Substitutions in a minibinder against a MobA/VirD2-like nuclease domain

The target is a MobA/VirD2-like nuclease domain-containing protein from unclassified Massilimicrobiota, and the sequence may represent one domain of it. The site combines helical surfaces with neighboring loops and a strand.

Target sequence: MSNLIYKNRQYLNSDALENVVAYALRTDKDDLDNPMQRIIWGGQGIITRTPQTAIDGFNAVKKIYQRNEGNLLHHIIITFRTRHNHKPITNYEGIQIMSNVGFQLLEEGFQNMYFVHNEYDSIHVHFIINSINFMTGKRIADKKYLTHGILSNLYQMTPNLQWDFRIVYKKNNKIDNLYE

Starting binder, 94 residues: DFEDLFTIVFAYAQRLMKYSGASDSELIEALASSDDKELAENAKKLLEIIKLYEEKGSSSKFSEEEKNKALDALESFFNYLRSNGYFGFSRRFR

Computed backbone of the complex, before any changes:
């Protein structure tokens, strides 16, 4: 069962984005002997030369529209799991899927970035979405609308997978670190 | 301030060209080769500014003349995208 997990918390602090990206880039906790080949990443509507240029891109929209209040980002964990006796999805396939999912969000006006972790039999993705539309300056707060749109794209891209959707509340923050 | 505005322009350009996962250099170069001559002219001005930025490492190191040229290139490109209604978002910046 593949999972889309929405992290139900408010990312209000000025350093919240940097902290979430640093968490998404962490490799030394997962496999100290093979750290760098386990994470590939990309983004839509941002400069992807480094993770910092991606962070700066999100912050640019916040600064230009003066949106310093409210939730700064949406954080979603996507786990790709194949059926028994089927070939696992590779991190290359995972990044291609996320490239398409992320581009549809870009068309709606939302910058995003995705960090793909390759586990032994699954792919885990940290999907980070700017809450501020770069075209309108308006915040998207409706997490169900957002996640249903993402799931719809995933269903189309991955017809062979079965999906479950969950919302994880603040008290599970420590469990999130164990997953990634 | 230049980096902030450039990021917004890049997001618009990426959306306009439907470039999933493209680097900023590839996207702007593709725009510079466009059959839309005004779009291509605006993209070529941006390529010059990107090259200058790469040479200096920061827009804070631009001379006053270079800053004005960079802002003019960004504004010209942004206004062109807005005025020409690319991909249904032109009304956003009237």
């Amino acid at each position: 069962m593949s999972n889309l997990i929405y992290k139900n918390r408010q990312y209000l602090n000025s350093d919240a984005l940097e902290n979430v990206v640093a968490y998404a880039l962490r490799t030394d906790k997962d496999d100290l002997d093979n750290p760098m080949q386990r994470i590939i990443w990309g983004g839509q509507g941002i400069i992807t030369r480094t993770p910092q240029t991606a962070i700066d891109g999100f912050n640019a929209v916040k600064k230009i529209y003066q949106r310093n209040e409210g939730n700064l980002l949406h954080h979603i964990i996507i786990t790709f799991r194949t059926r028994h006796n089927h070939k696992p999805i590779t991190n290359y396939e995972g990044i291609q899927i996320m490239s398409n999912v992320g581009f549809q969000l870009l068309e709606e006006g939302f910058q995003n970035m995705y960090f793909v972790h390759n586990e032994y039999d699954s792919i885990h993705v940290h999907f980070i979405i700017n809450s501020i539309n770069f075209m309108t300056g308006k915040r998207i707060a409706d997490k169900k609308y957002l996640t249903h749109g993402i799931l719809s794209n995933l269903y189309q891209m991955t017809p062979n997978l079965q999906w479950d959707f969950r919302i994880v509340y603040k008290k599970n923050n420590k469990i999130d670190n164990l997953y990634e | 301030d230049f980096e902030d505005l450039f990021t917004i322009v890049f997001a618009y350009a990426q959306r306009l060209m439907k470039y999933s996962g493209a680097s900023d250099s590839e996207l702007i170069e593709a725009l510079a080769s466009s059959d839309d001559k005004e779009l291509a002219e605006n993209a070529k001005k941006l390529l010059e500014i990107i090259k200058l930025y790469e040479e200096k490492g920061s827009s804070s190191k631009f001379s006053e003349e270079e800053k004005n040229k960079a802002l003019d290139a960004l504004e010209s490109f942004f206004n062109y995208l807005r005025s020409n209604g690319y991909f249904g978002f032109s009304r956003r910046f009237r």

The binder's first helix lies across target Gly45 to Ile47, Gly57 to Ile64, Phe103 to Glu107, and Phe134 and Met135. All structures and binding effects are computed estimates that await experimental testing. Each mutant is made from, and compared with, the baseline, meaning the best design so far. Substituted residues always belong to the binder, and their contact partners to the target.

1. The first mutant has leucine in place of Ala11, phenylalanine in place of Lys18 and asparagine in place of Arg92. Ala11 rests against Gly45 and Phe134, Lys18 touches Phe103 and forms a salt bridge with Glu107, and Arg92 has no stable partner. Predicted affinity decreases sharply, and no reliable complex is obtained. Leucine may be too large for the space beside Gly45, though the lost salt bridge could also contribute.

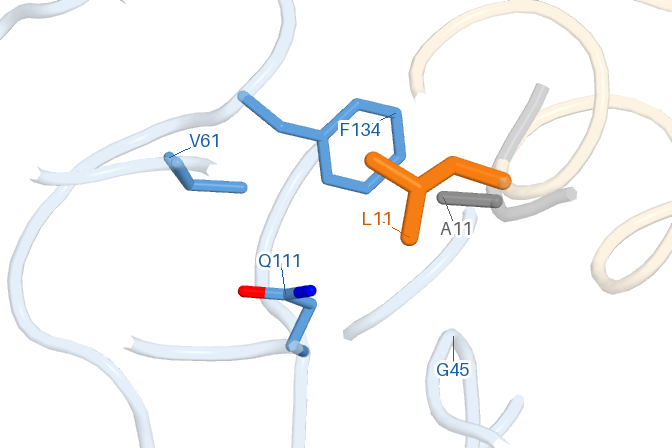
Leucine in place of Ala11 near Gly45 and Phe134, with the old side chain gray, the new one orange and target residues blue. Only one of the repeated predictions is pictured each time, with dashes for its possible hydrogen bonds; the text follows the consensus of the predictions, so the two can differ.

2. Methionine replaces Gln14, glutamine replaces Tyr19 and glutamate replaces Phe89. Gln14 hydrogen-bonds to Gln44 and the Gly45 backbone and lies against Leu106; Tyr19 grazes Gln44 and Phe103; Phe89 makes no lasting contact. The mutant is much less likely to bind, by the model, and its placement is uncertain. Methionine cannot reproduce the amide's hydrogen bonds, which is one plausible cause.

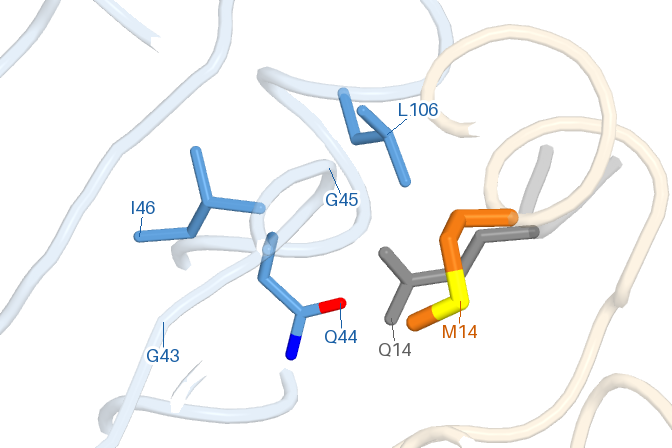
Methionine in place of Gln14, with target Gln44, Gly45 and Leu106.

3. Tryptophan takes the place of Phe10, lysine of Glu54 and phenylalanine of Arg92. Phe10 covers Gly45 and Ile46, Glu54 pairs with Arg49, and Arg92 is unengaged. The combination is computed to be unfavorable. With no dependable pose, the cause is open: the larger ring may fit poorly, or lysine may repel Arg49.

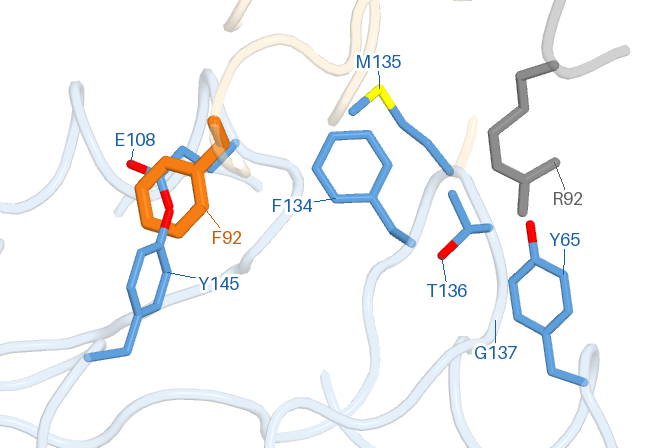
Phenylalanine in place of Arg92, overlaid on the baseline pose near target Phe134, Met135 and Thr136.

4. This mutant carries valine in place of Thr7, tyrosine in place of Ala11 and phenylalanine in place of Tyr12. The original residues meet Gly57, the Gly45 and Phe134 pair, and the Phe134 and Met135 pair, respectively. It ranks far lower and lacks a well-defined binding mode. Two substitutions are conservative in size, so suspicion falls on tyrosine at 11, which could hold the helix away from the target.

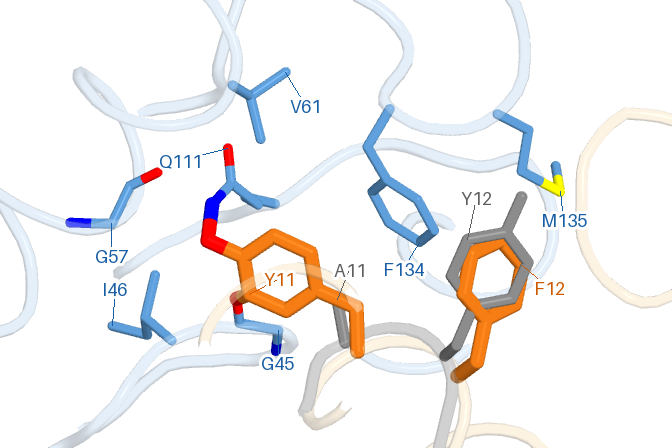
Tyrosine in place of Ala11 and phenylalanine in place of Tyr12, with target Gly45, Phe134 and Met135.

5. Tryptophan is put in place of Arg15 and isoleucine in place of Asp24. Arg15 lies along Leu106, Glu107 and Met135 and hydrogen-bonds to the Glu107 backbone, while Asp24 forms a salt bridge with Arg49. The pair is predicted to be damaging, and the model cannot place the binder with confidence. Both substitutions remove a charge that complements a nearby target residue, so either could be responsible.

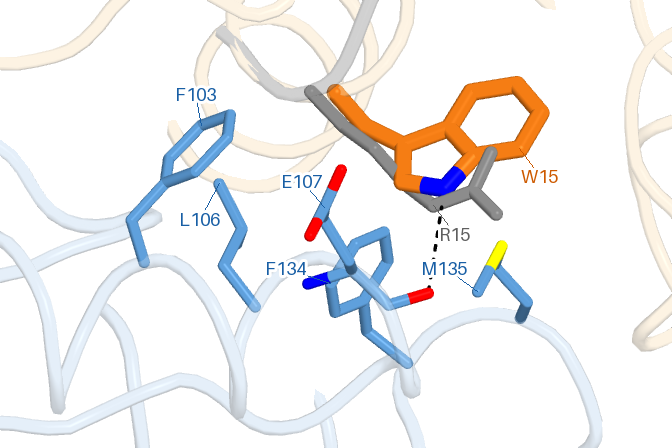
Tryptophan in place of Arg15, with target Leu106, Glu107 and Met135.

6. Tyrosine replaces Phe10, which covers Gly45 and Ile46, and lysine replaces Arg82, which has no regular partner. Predicted affinity decreases, with no trustworthy pose to inspect. The added hydroxyl at position 10 may suit this nonpolar patch poorly, although its effect is not isolated.

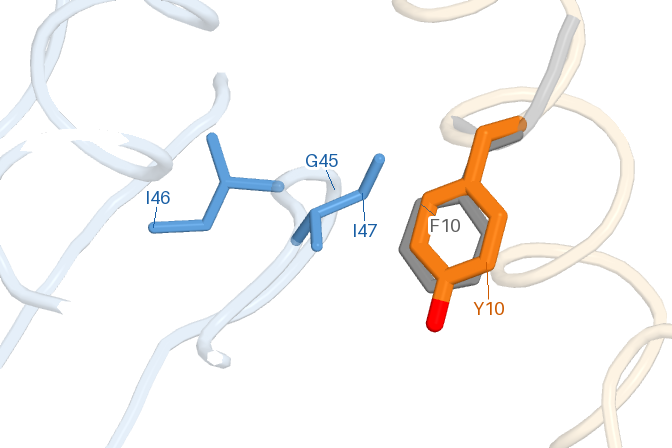
Tyrosine in place of Phe10, with target Gly45, Ile46 and Ile47.

7. Proline stands in place of Asp4 and lysine in place of Arg92. Asp4 touches Ala60 and forms a salt bridge with Lys63; Arg92 is free. The substitutions are predicted to be tolerated, with essentially no change in rank, and the starting design remains the baseline. Pro4 still touches Ala60, and Lys92 finds no partner. The salt bridge appears dispensable, and proline is often accommodated near the start of a helix.

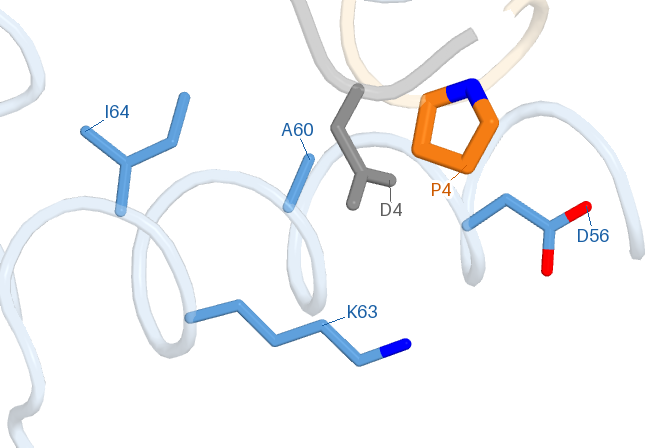
Proline in place of Asp4, with target Ala60 and Lys63.

8. The substitutions are valine in place of Ile8, methionine in place of Tyr12 and aspartate in place of Gly21. Ile8 contacts Val61 and Ile64, Tyr12 contacts Phe134 and Met135, and Gly21 has no steady partner. This mutant ranks higher and becomes the baseline. Val8 adds Ala60 to the earlier contacts, Met12 keeps those of tyrosine, and Asp21 hydrogen-bonds to Gln44, Ser99 and Tyr114. Smaller hydrophobic residues may seat the helix better, or the new polar bonds may account for the gain.

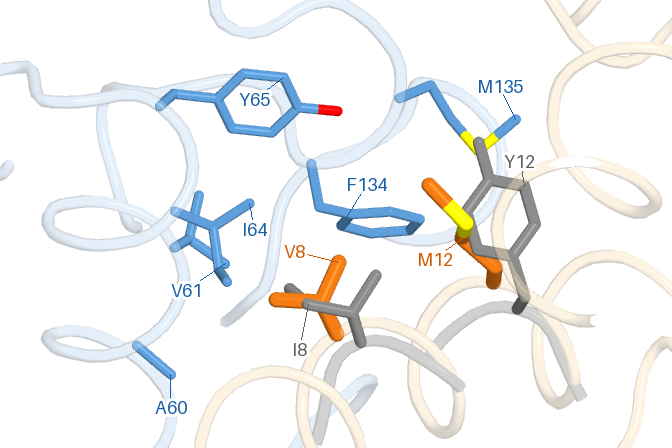
Valine in place of Ile8 and methionine in place of Tyr12, with target Ala60, Val61, Ile64, Phe134 and Met135.

9. Glycine replaces Lys18, the partner of Phe103 and Glu107, and phenylalanine replaces Tyr86, which only brushes Met135. Predicted affinity increases, and both are carried forward. Gly18 scarcely reaches Phe103, whereas Phe86 settles against Met135 and Thr136. Binder Asp4 and Phe78 gain contact with Ile64, and binder Phe87 leaves Met135. Improved nonpolar packing may be the reason, and the Lys18 salt bridge is evidently not required in this model.

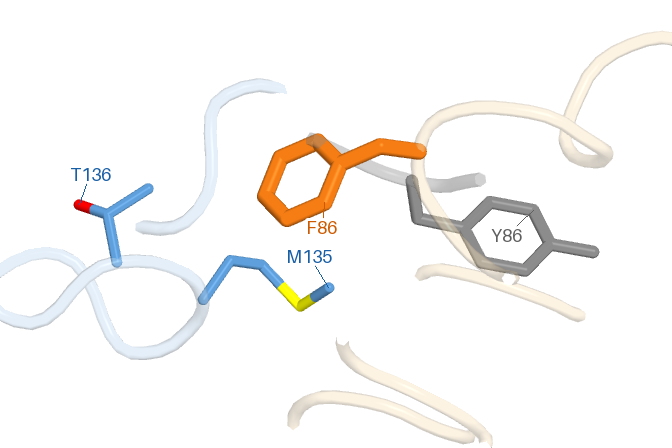
Phenylalanine in place of Tyr86, with target Met135 and Thr136.

10. Threonine is introduced in place of Val8, histidine in place of Phe10 and glutamine in place of Arg15. Val8 meets Ala60, Val61 and Ile64; Phe10 spans Gly45 to Ile47; Arg15 now reaches Phe134 besides its earlier partners. The set is computed to be strongly unfavorable and yields no convincing complex. Making two hydrophobic contacts more polar while shortening Arg15 probably weakens several parts of the interface together.

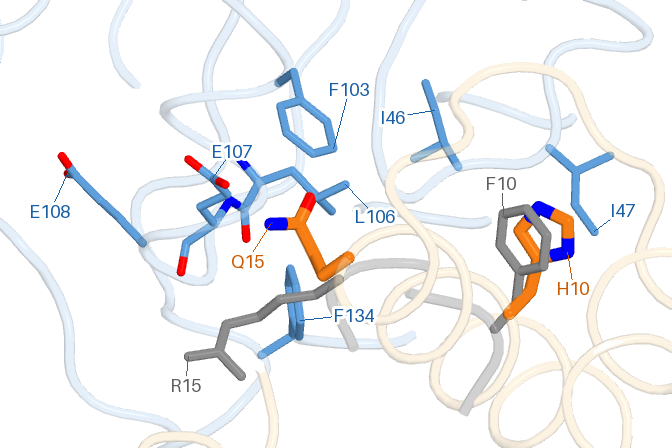
Glutamine in place of Arg15 and histidine in place of Phe10, overlaid on the baseline pose with target Ile46, Ile47, Leu106 and Glu107.

11. Histidine takes the place of Asn42, which makes no target contact, and lysine that of Arg82, which in this baseline hydrogen-bonds to the Met135 backbone. The mutant is more likely to bind, by the model, and is adopted as the baseline. His42 remains unengaged, Lys82 lightly touches Tyr65 and Met135, and binder Phe86 loses Thr136. These contacts do not explain the gain. The presence of Lys82 here does point toward Tyr10 as the liability in mutant 6.

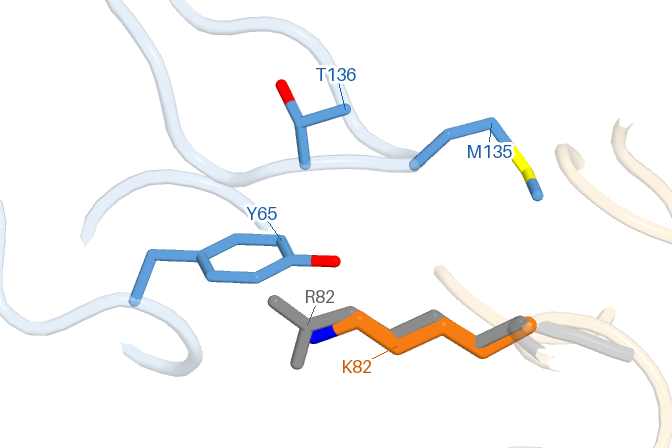
Lysine in place of Arg82, with target Tyr65, Met135 and Thr136.

12. Glutamine replaces Phe6, asparagine replaces Gln14 and arginine returns in place of Lys82. Phe6 lies on Ile47, Gln14 bonds to Gln44 and Gly45 and touches Leu106, and Lys82 skims Tyr65 and Met135. A large decrease in predicted affinity follows, and the pose is unresolved. Asparagine may be too short to reach the Gly45 backbone, while glutamine at 6 gives up a hydrophobic contact.

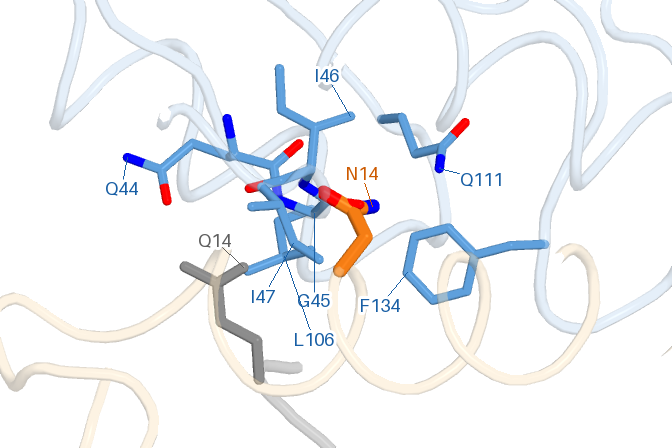
Asparagine in place of Gln14, overlaid on the baseline pose with target Gln44, Gly45 and Leu106.

13. The mutant has leucine in place of Thr7, which touches Gly57 and Ala60, and glutamate in place of Ser20, which hydrogen-bonds to Gln44 and Ser99. The pair is predicted to be advantageous and is retained. Leu7 extends its contacts to Ile47 and Asp56. Glu20 bonds to Ser99 and the Asn100 backbone and lies against Ser99 and Phe103. On the binder, Asp24 gains contact with Ile47 as Phe6 loses it. Both longer side chains plausibly fill space that was previously unused.

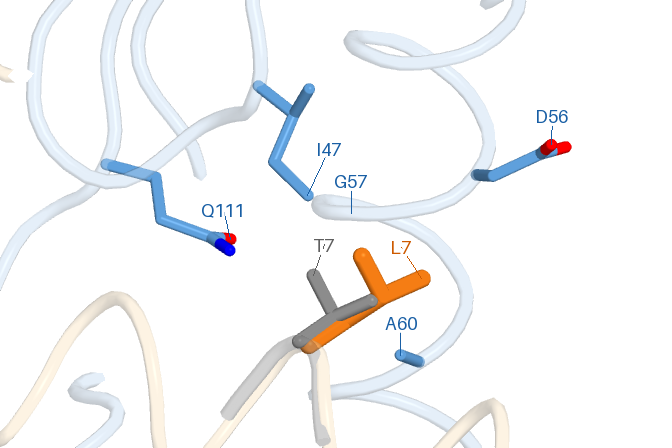
Leucine in place of Thr7, with target Ile47, Asp56, Gly57 and Ala60.

14. Threonine is placed at Met17, leucine at Phe77 and glycine at Phe87. None of the original residues has a persistent target contact. The result ranks higher and becomes the baseline. The new residues also make no steady contact, while binder Gln14 loses its bond to Gln44, and Glu20 loses its Asn100 bond and its packing against Ser99. The interface offers no explanation, and an effect on the binder's own fold is possible.

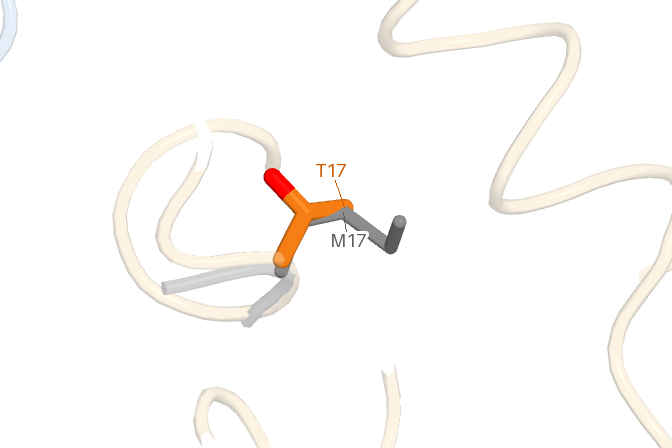
Threonine in place of Met17, with no target residue near enough to be drawn.

15. Alanine replaces Val8, which contacts Ala60, Val61 and Ile64, and leucine replaces Ala11, which contacts Gly45 and Phe134. By the model, this mutant is far less likely to bind, and no secure pose emerges. Alanine may leave a gap at position 8. Crowding at position 11 is also likely, since mutants 1 and 4 enlarge that residue with similar results.

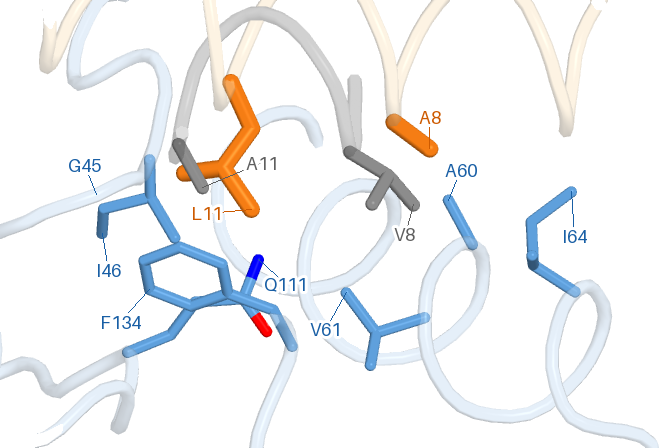
Leucine in place of Ala11 and alanine in place of Val8, with target Gly45, Val61, Ile64 and Phe134.

16. Glutamate stands in place of Leu7 and methionine in place of Phe10. Leu7 touches Ile47, Asp56, Gly57 and Ala60, and Phe10 covers Gly45 to Ile47. The mutant ranks lower. Glu7 keeps only Gly57 and Ala60, and Met10 has no stable contact. Binder Gln14 regains its bond to Gln44, but Glu20 loses its bond to Ser99. Reduced hydrophobic coverage around Ile47 is the likely cost, perhaps compounded by a negative charge near Asp56.

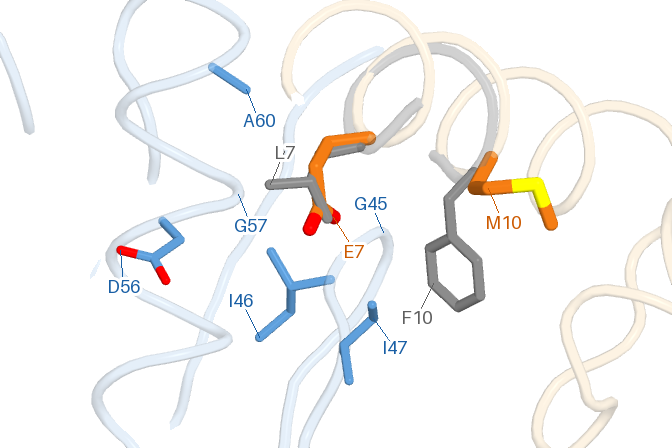
Glutamate in place of Leu7 and methionine in place of Phe10, with target Gly45, Ile46, Ile47 and Asp56.

17. Histidine replaces Arg15 and tryptophan replaces Phe78. Arg15 contacts Leu106, Glu107, Phe134 and Met135 and bonds to the Glu107 backbone; Phe78 rests on Ile64. The pair is predicted to be severely damaging. The binder shifts, with His15 bonding to Gln44 and touching Leu106, and Trp78 moving to Phe134. Binder Met12 loses Met135, and Glu20 loses its Ser99 bond. The reach of arginine may be needed to hold the original position, though the larger ring at 78 could also displace it.

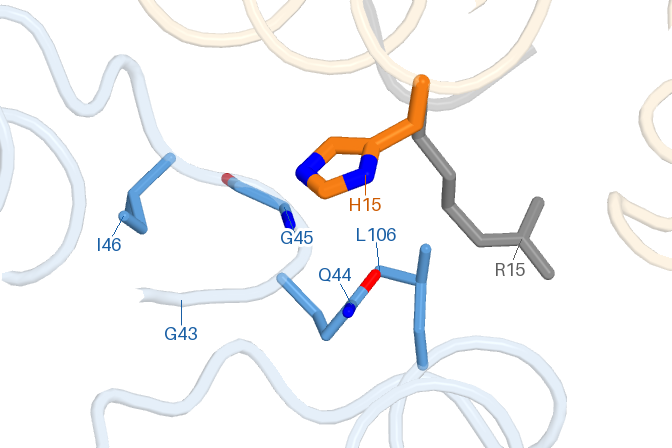
Histidine in place of Arg15, with the baseline binder overlaid on the new pose near target Gln44, Gly45 and Leu106.

The best design is mutant 14, which accumulates the substitutions of mutants 8, 9, 11, 13 and 14. It ranks far higher than the starting design, and its interface is predicted with confidence.

Final binder: DFEDLFLVVFAMAQRLTGYEDASDSELIEALASSDDKELAEHAKKLLEIIKLYEEKGSSSKFSEEEKNKALDALESLFNYLKSNGFGGFSRRFR

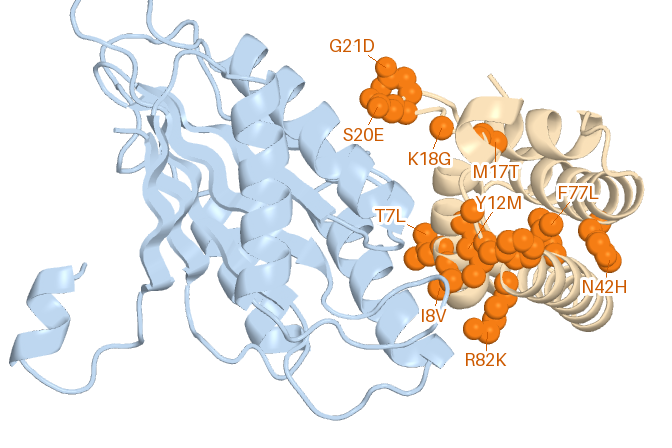
The final complex, with the target pale blue, the binder pale orange and side chains that differ from the start as orange spheres.

Because every mutant combines substitutions, preferences at single positions remain inferences. The predictions favor a first helix with closely fitted hydrophobic side chains: leucine at 7 between target Ile47 and Ala60, valine at 8 against Val61 and Ile64, phenylalanine at 10 over Gly45 to Ile47, alanine at 11 against Gly45 and Phe134, and methionine at 12 on Phe134 and Met135. Binder Leu5 and Phe78 add coverage of Ile64.

The favored polar residues have long side chains. Binder Gln14 bonds to the Gly45 backbone, Arg15 to the Glu107 backbone and Glu20 to Ser99. In the final model, binder Lys82 also bonds to the Met135 backbone and Arg91 pairs with Glu107, whereas the Asp21 bonds of mutant 8 are no longer seen. The salt bridges of binder Asp4 and Lys18 appear optional. The predictions argue against enlarging Ala11, placing glutamate at 7, putting threonine or alanine at 8, and replacing Phe10, Gln14 or Arg15 with any of the alternatives examined.